# A minibinder against a putative transcriptional regulator from Mycolicibacterium brisbanense

The binder covered a mostly helical surface of this putative regulator, where aromatic and aliphatic side chains lay alongside several arginines and glutamates. The 63-residue starting design met it mainly through helices 1 and 3.

Target sequence: MSAYPGIVRAPIPDAGATLAAAMLPRVDELAQVLVDRIRDNIEVYRSDDVVPPDDLYTSCRTNLEFMIRHVAHEPWLDLDAPRQTGRRRAEQGVPLAMVQTAFRHSFACMWEMIVTEAARTDTGHRR

Starting binder: MSEEEIENALKKLRAKSEKYMEISDEELDEEEDDDDDDDDELDKFVKAAVKMEREGTRAYREA

The predicted pose of the binder on its target:
């Protein structure tokens, strides 16, 4: 990979960093949206005895925060959060297929959040 | 954002996710996309999402 074209030492604000600055203060609120989306779509997650609501919230918040920071082009992607989620769901007896389905719903929801936030920021500039 | 625009964005996400779910972590790190600039953030997001789901699956199976 060429090191010369595109090397920029001066940090110019980019779309990812701007989106993260807008989303991180709302991460608690957005994590609850993820919880609701998962519970609405996957029956086993509606059983509080299997996955307590606080447990699900913690997993959603941690994974969301790490994804938001990745969108900001931070050079580090911490995979500990998804590992802890997977381990915890196995201990709780959630079928693996449902855990994988929950991850996919979470990522769809996160991307919806990201594109919605990008459109909100971009609307004033384009018009 | 309109519902149509969100749905189109989610369709793009789904298509990229299916593509990257079929390649290995090693191939995923080596694949620099040839796509236009508009897809760069989507590609980064999808690669991260695939890696996160795989790590969760590995940890599940180890437990």
């Amino acid at each position: 990979m060429s090191a010369y074209p595109g090397i920029v030492r001066a940090p110019i604000p980019d779309a990812g960093a701007t989106l993260a600055a807008a989303m991180l203060p709302r991460v608690d609120e957005l994590a609850q949206v993820l919880v609701d989306r998962i519970r609405d779509n996957i029956e086993v997650y509606r059983s509080d005895d299997v996955v307590p609501p606080d447990d699900l919230y913690t997993s959603c918040r941690t994974n969301l925060e790490f994804m938001i920071r990745h969108v900001a082009h931070e050079p580090w992607l911490d995979l500990d959060a998804p590992r802890q989620t997977g381990r915890r769901r196995a201990e709780q007896g959630v079928p693996l297929a449902m855990v994988q389905t929950a991850f996919r719903h979470s990522f769809a929801c996160m991307w919806e959040m990201i594109v919605t936030e990008a459109a909100r920021t971009d609307t004033g500039h384009r018009r | 954002m309109s519902e149509e625009e969100i749905e189109n964005a989610l369709k793009k996400l789904r298509a990229k996710s299916e593509k990257y779910m079929e390649i290995s972590d090693e191939e995923l790190d080596e694949e620099e996309d040839d796509d236009d600039d508009d897809d760069d953030e989507l590609d980064k997001f999808v690669k991260a999402a695939v890696k996160m789901e795989r790590e969760g699956t590995r940890a599940y199976r180890e437990a």

All complexes were modelled, so structures and binding outcomes alike are predictions, not measurements. Each step changed the parent sequence, meaning the best binder up to that point, and was compared with it.

## Along binder helix 3

Step 1, E41D, shortened a glutamate that grazed target A15, G16, L19 and W111. The predicted outcome for engagement of the target was a loss. The aspartate only brushed target H73 and W111, and binder A48 lost target L77. Such marginal contacts did not clearly explain the result.

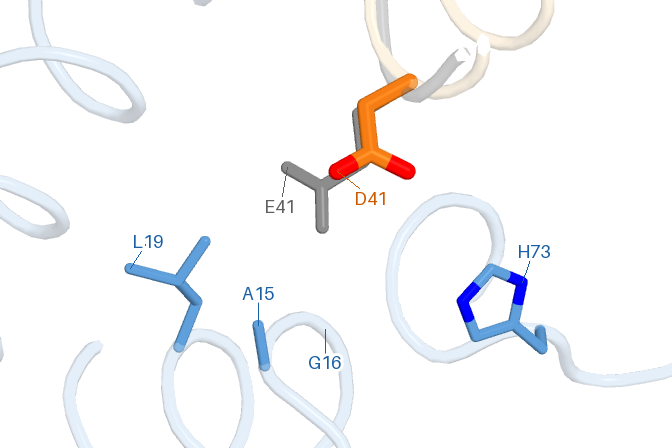
E41D, with the old side chain gray, the new one orange, and target A15, G16, L19 and H73 blue. Each close-up shows one of several predicted models, with close polar atoms joined by dashes; the discussion ignores those that don't recur across predictions.

Step 2, E55F, replaced a glutamate that touched target L79 and formed a salt bridge with R83. Predicted affinity was similar to that of the parent sequence, which was kept. The ring lay against both target residues, so added packing may have offset the lost charge pair.

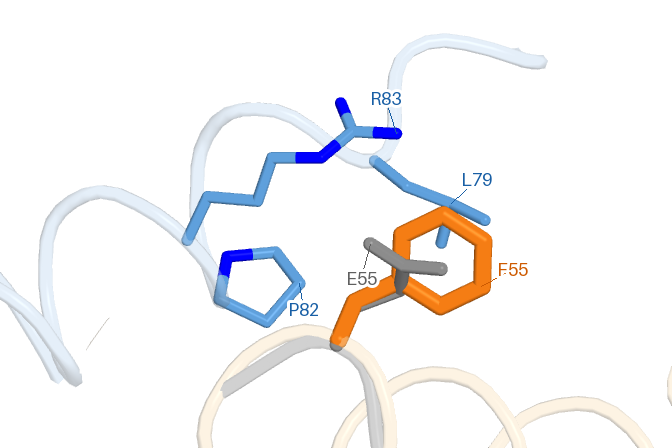
E55F beside target L79, P82 and R83.

Step 3, L42V, altered a leucine resting on target W111. The computed call was worse. Valine still reached that tryptophan, but binder L13 lost target A108. The shorter, beta-branched residue may have supported the helices less well.

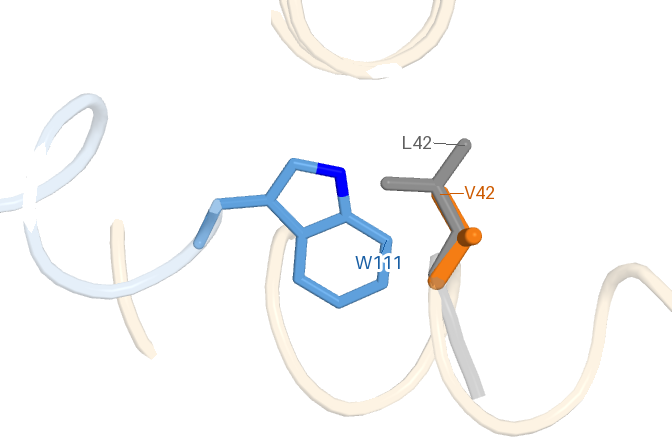
L42V beside target W111.

## The surface around target M67, F107 and W111

Step 4 was I6T+F45N. Binder I6 had touched target E112, while F45 had sat among target M67, F107, M110, W111 and I114. The modelled result was a loss of engagement. Binder T6 met target V115, and N45 hydrogen-bonded to target W111 and the M67 backbone. These bonds probably could not replace the ring's nonpolar packing, though neither change was tested alone.

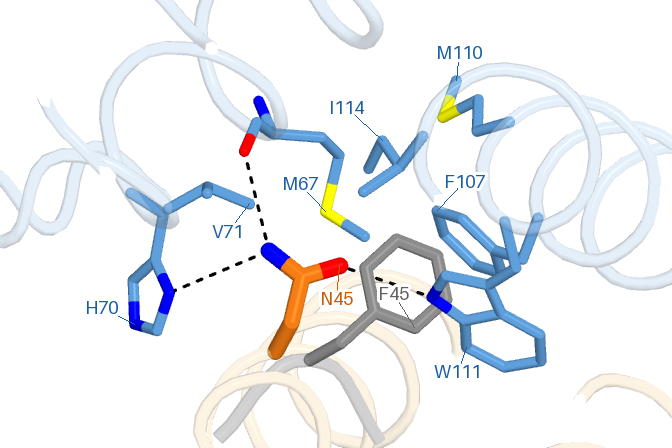
F45N among target M67, F107, M110, W111 and I114.

Step 5, F45M+E55I, replaced the same ring and the glutamate paired with target R83. Expected affinity was lower than for the parent sequence. Binder M45 reached only target V71 and I114, and I55 met target P82 and R83. Hydrophobicity alone may not have been enough at position 45.

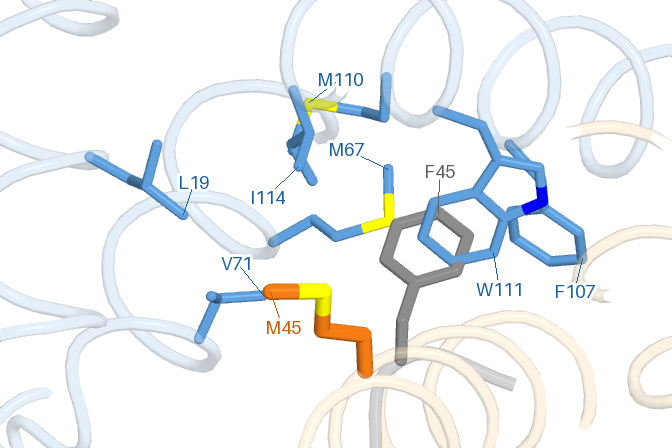
F45M among target M67, V71, F107, W111 and I114.

Step 6, L42N+F45S, exchanged two side chains that both touched target W111. The prediction came out worse. Binder N42 kept that contact, S45 met only target F107, and the binder shifted, plausibly because small polar residues left the hydrophobic patch underfilled.

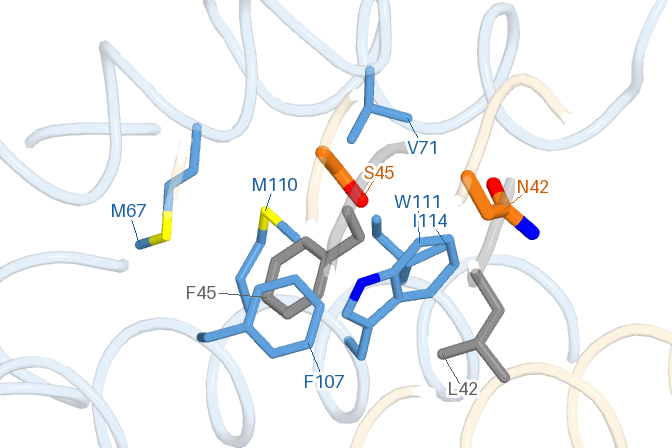
L42N+F45S with target M67, F107, W111 and I114.

## From target A119 across to L96

Step 7 was M1Y+M52L. Binder M1 had touched target V115 and A119, and M52 had touched target N63, P82 and F107. The predicted effect on engagement was a loss. Both replacements kept those partners, and L52 added target F66 and M67. However, binder I6, A9 and A48 lost contacts, which may have outweighed the additions.

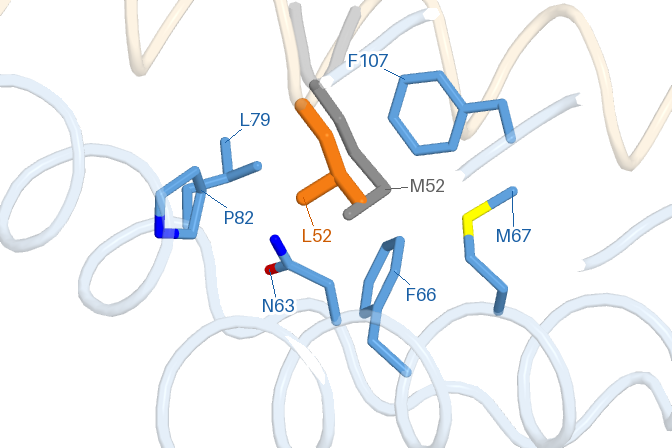
M52L among target N63, F66, M67, P82 and F107.

Step 8 was I6A+Y60M. Binder I6 had met target E112. Y60 had lain against target G86, R89, A90, P95, L96 and V99, hydrogen-bonding to the V94 and L96 backbone. Modelled affinity fell below that of the parent sequence. Binder A6 found no stable partner, while M60 kept most of the packing but neither hydrogen bond, a likely part of the cost.

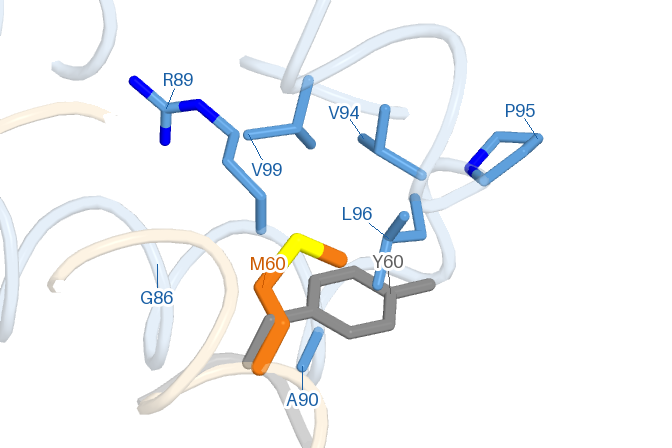
Y60M with target R89, A90, V94, P95 and L96.

## Around target R104 and W111

Step 9 was L42M+E53D. Binder L42 had touched target W111, while E53 had touched target F103 and formed a salt bridge with R104. The computed verdict was worse. Binder M42 retained the tryptophan, but D53 scarcely reached the target, suggesting that aspartate was too short here.

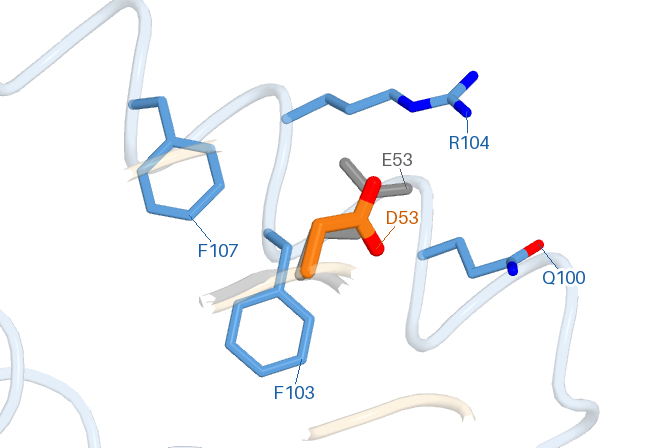
E53D near target Q100, F103, R104 and F107.

Step 10, I6E+F45N, replaced the isoleucine beside target E112 and the ring amid target M67, F107 and W111. The predicted outcome was a large loss. The binder shifted, with E6 grazing target A118 and N45 touching target F107 and hydrogen-bonding to H70. Step 4 had shared F45N, so glutamate appeared less tolerable than threonine at position 6, perhaps through repulsion by target E112.

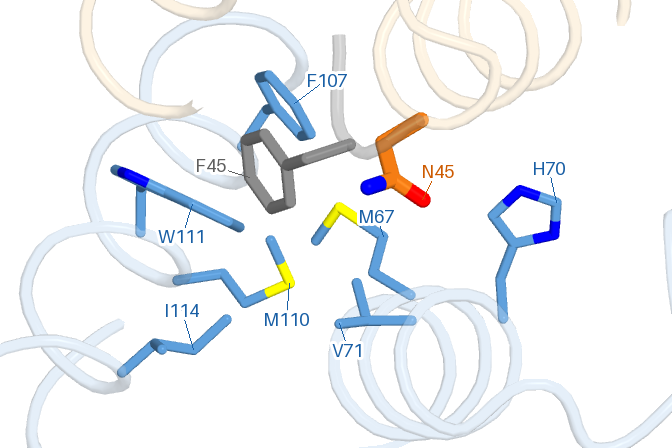
F45N with target M67, H70, F107 and W111.

Step 11, L13N+E53Y, changed a leucine against target A108 and W111 and the glutamate paired with target R104. Computed affinity was lower than for the parent sequence. Binder Y53 hydrogen-bonded to target Q100 and R104 and touched F107, but N13 only skimmed target W111. Disturbed packing along helix 1 may have cancelled any benefit from the tyrosine.

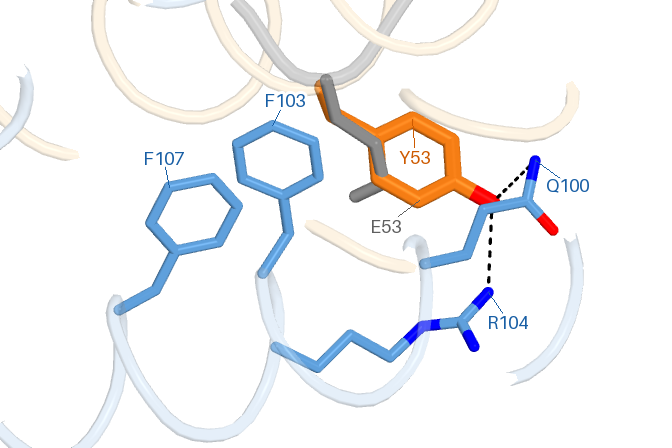
E53Y near target Q100, F103, R104 and F107.

## The target helix from P82 to E91

Step 12, A63Q, lengthened the binder's C-terminal residue, which had touched target R87. The modelled call was better, and the change was carried forward. Glutamine kept that contact and added target A90 and E91, so its reach probably extended the interface.

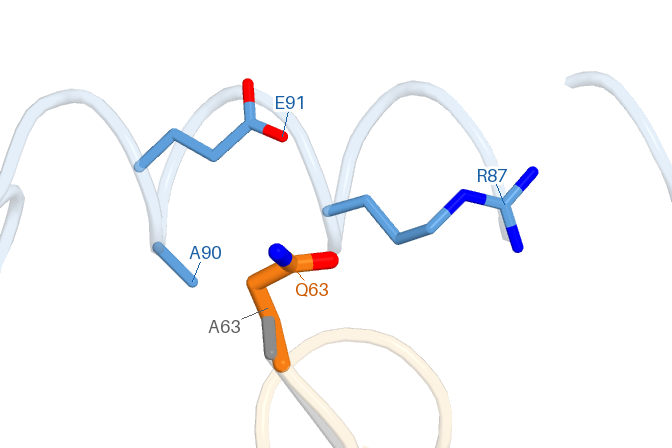
A63Q beside target R87, A90 and E91.

Step 13 was E55A+G56A. Binder E55 had engaged target L79 and R83, whereas G56 had hardly met target P82, G86 and F103. The predicted outcome for engagement was an improvement, and both changes were kept. Binder A55 retained target L79 without the salt bridge, and A56 settled against target P82 and F103. The new methyl at 56 may have filled a gap and steadied the helix, although its effect was not isolated.

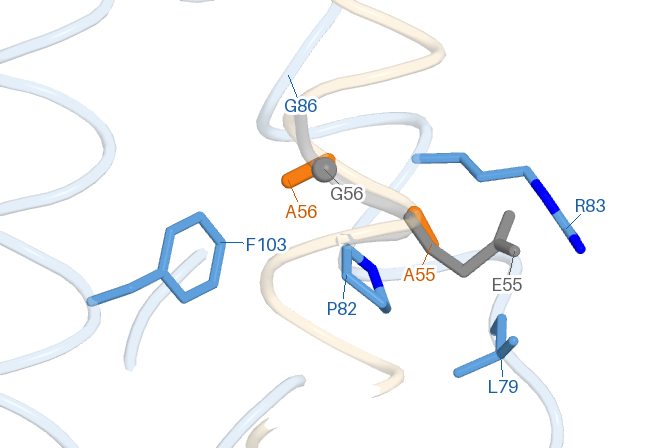
E55A+G56A with target L79, P82, R83, G86 and F103.

## Around target V71 and F66, and the binder's N-terminus

Step 14 was E41F+F45V. Binder E41 had brushed target V71, H73 and W111, while F45 had filled the adjoining hydrophobic patch. Expected affinity dropped relative to the parent sequence. Both new residues touched target V71 and I114, and V45 kept target M67 but lost F107, M110 and W111. A ring at 41 apparently could not stand in for one at 45.

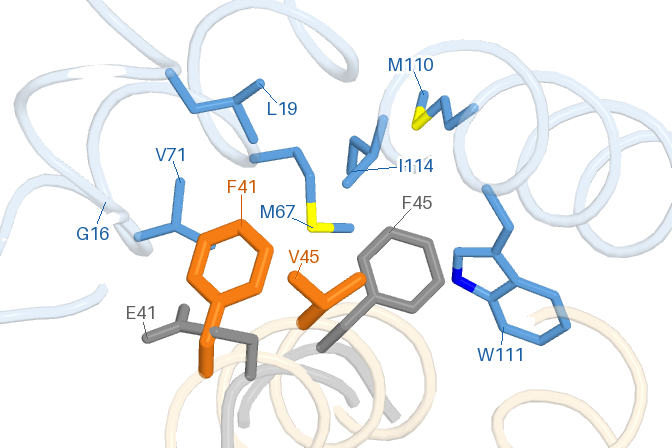
E41F+F45V among target L19, M67, V71, W111 and I114.

Step 15, E41L+M52Y, replaced the same glutamate and a methionine against target N63, F66, P82 and F107. The computed call was better, and this became the parent sequence. Binder L41 nestled against target L19, V71 and W111, while Y52 kept the methionine's partners and added target F103. Fuller nonpolar packing at either site or both was the likely reason.

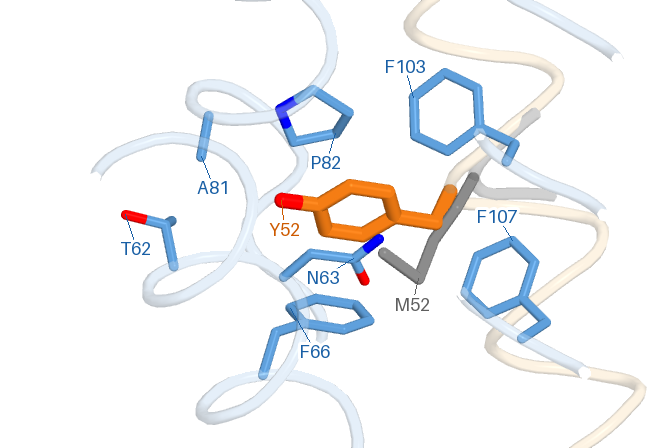
M52Y among target N63, F66, P82, F103 and F107.

Step 16 was M1Q+K51E. Binder M1 had touched target V115, T116 and A119, and K51 had leaned on target L77. The predicted result for engagement was a loss. Binder Q1 held no lasting contact and E51 merely grazed target L79, probably because both offered less nonpolar surface.

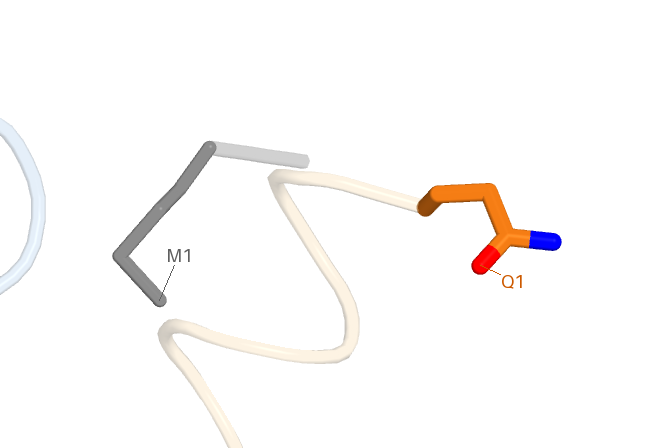
M1Q, with the old binder laid onto the new pose and no target residue near enough to draw.

## What the target wants from a binder

The best design came from step 15 and carried E41L+M52Y+E55A+G56A+A63Q. It was predicted to bind far better than the start, with a confidently modelled interface.

Final binder: MSEEEIENALKKLRAKSEKYMEISDEELDEEEDDDDDDDDLLDKFVKAAVKYERAATRAYREQ

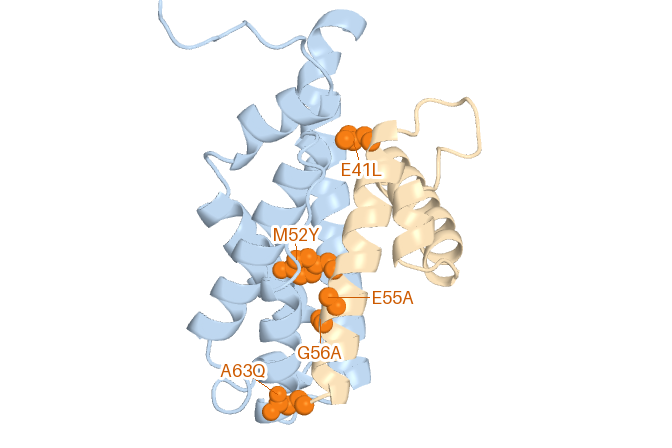
The final complex, with the target pale blue, the binder pale orange and side chains that differ from the start as orange spheres.

The predictions favored a hydrophobic face on binder helix 3, with F45 in the patch around target M67, F107 and W111, supported by leucines at 41 and 42. Further along the binder, they favored tyrosine at 52, alanines at 55 and 56, Y60 for its hydrogen bonds to the target backbone, and glutamine at 63 reaching target E91. The salt bridge from binder position 55 appeared dispensable.

The predictions disfavored every variant that replaced binder F45, as well as shorter acids at 41 or 53, valine at 42, and polar replacements for binder M1, I6 or L13. Most of these preferences came from paired changes, so they were less certain for any single position.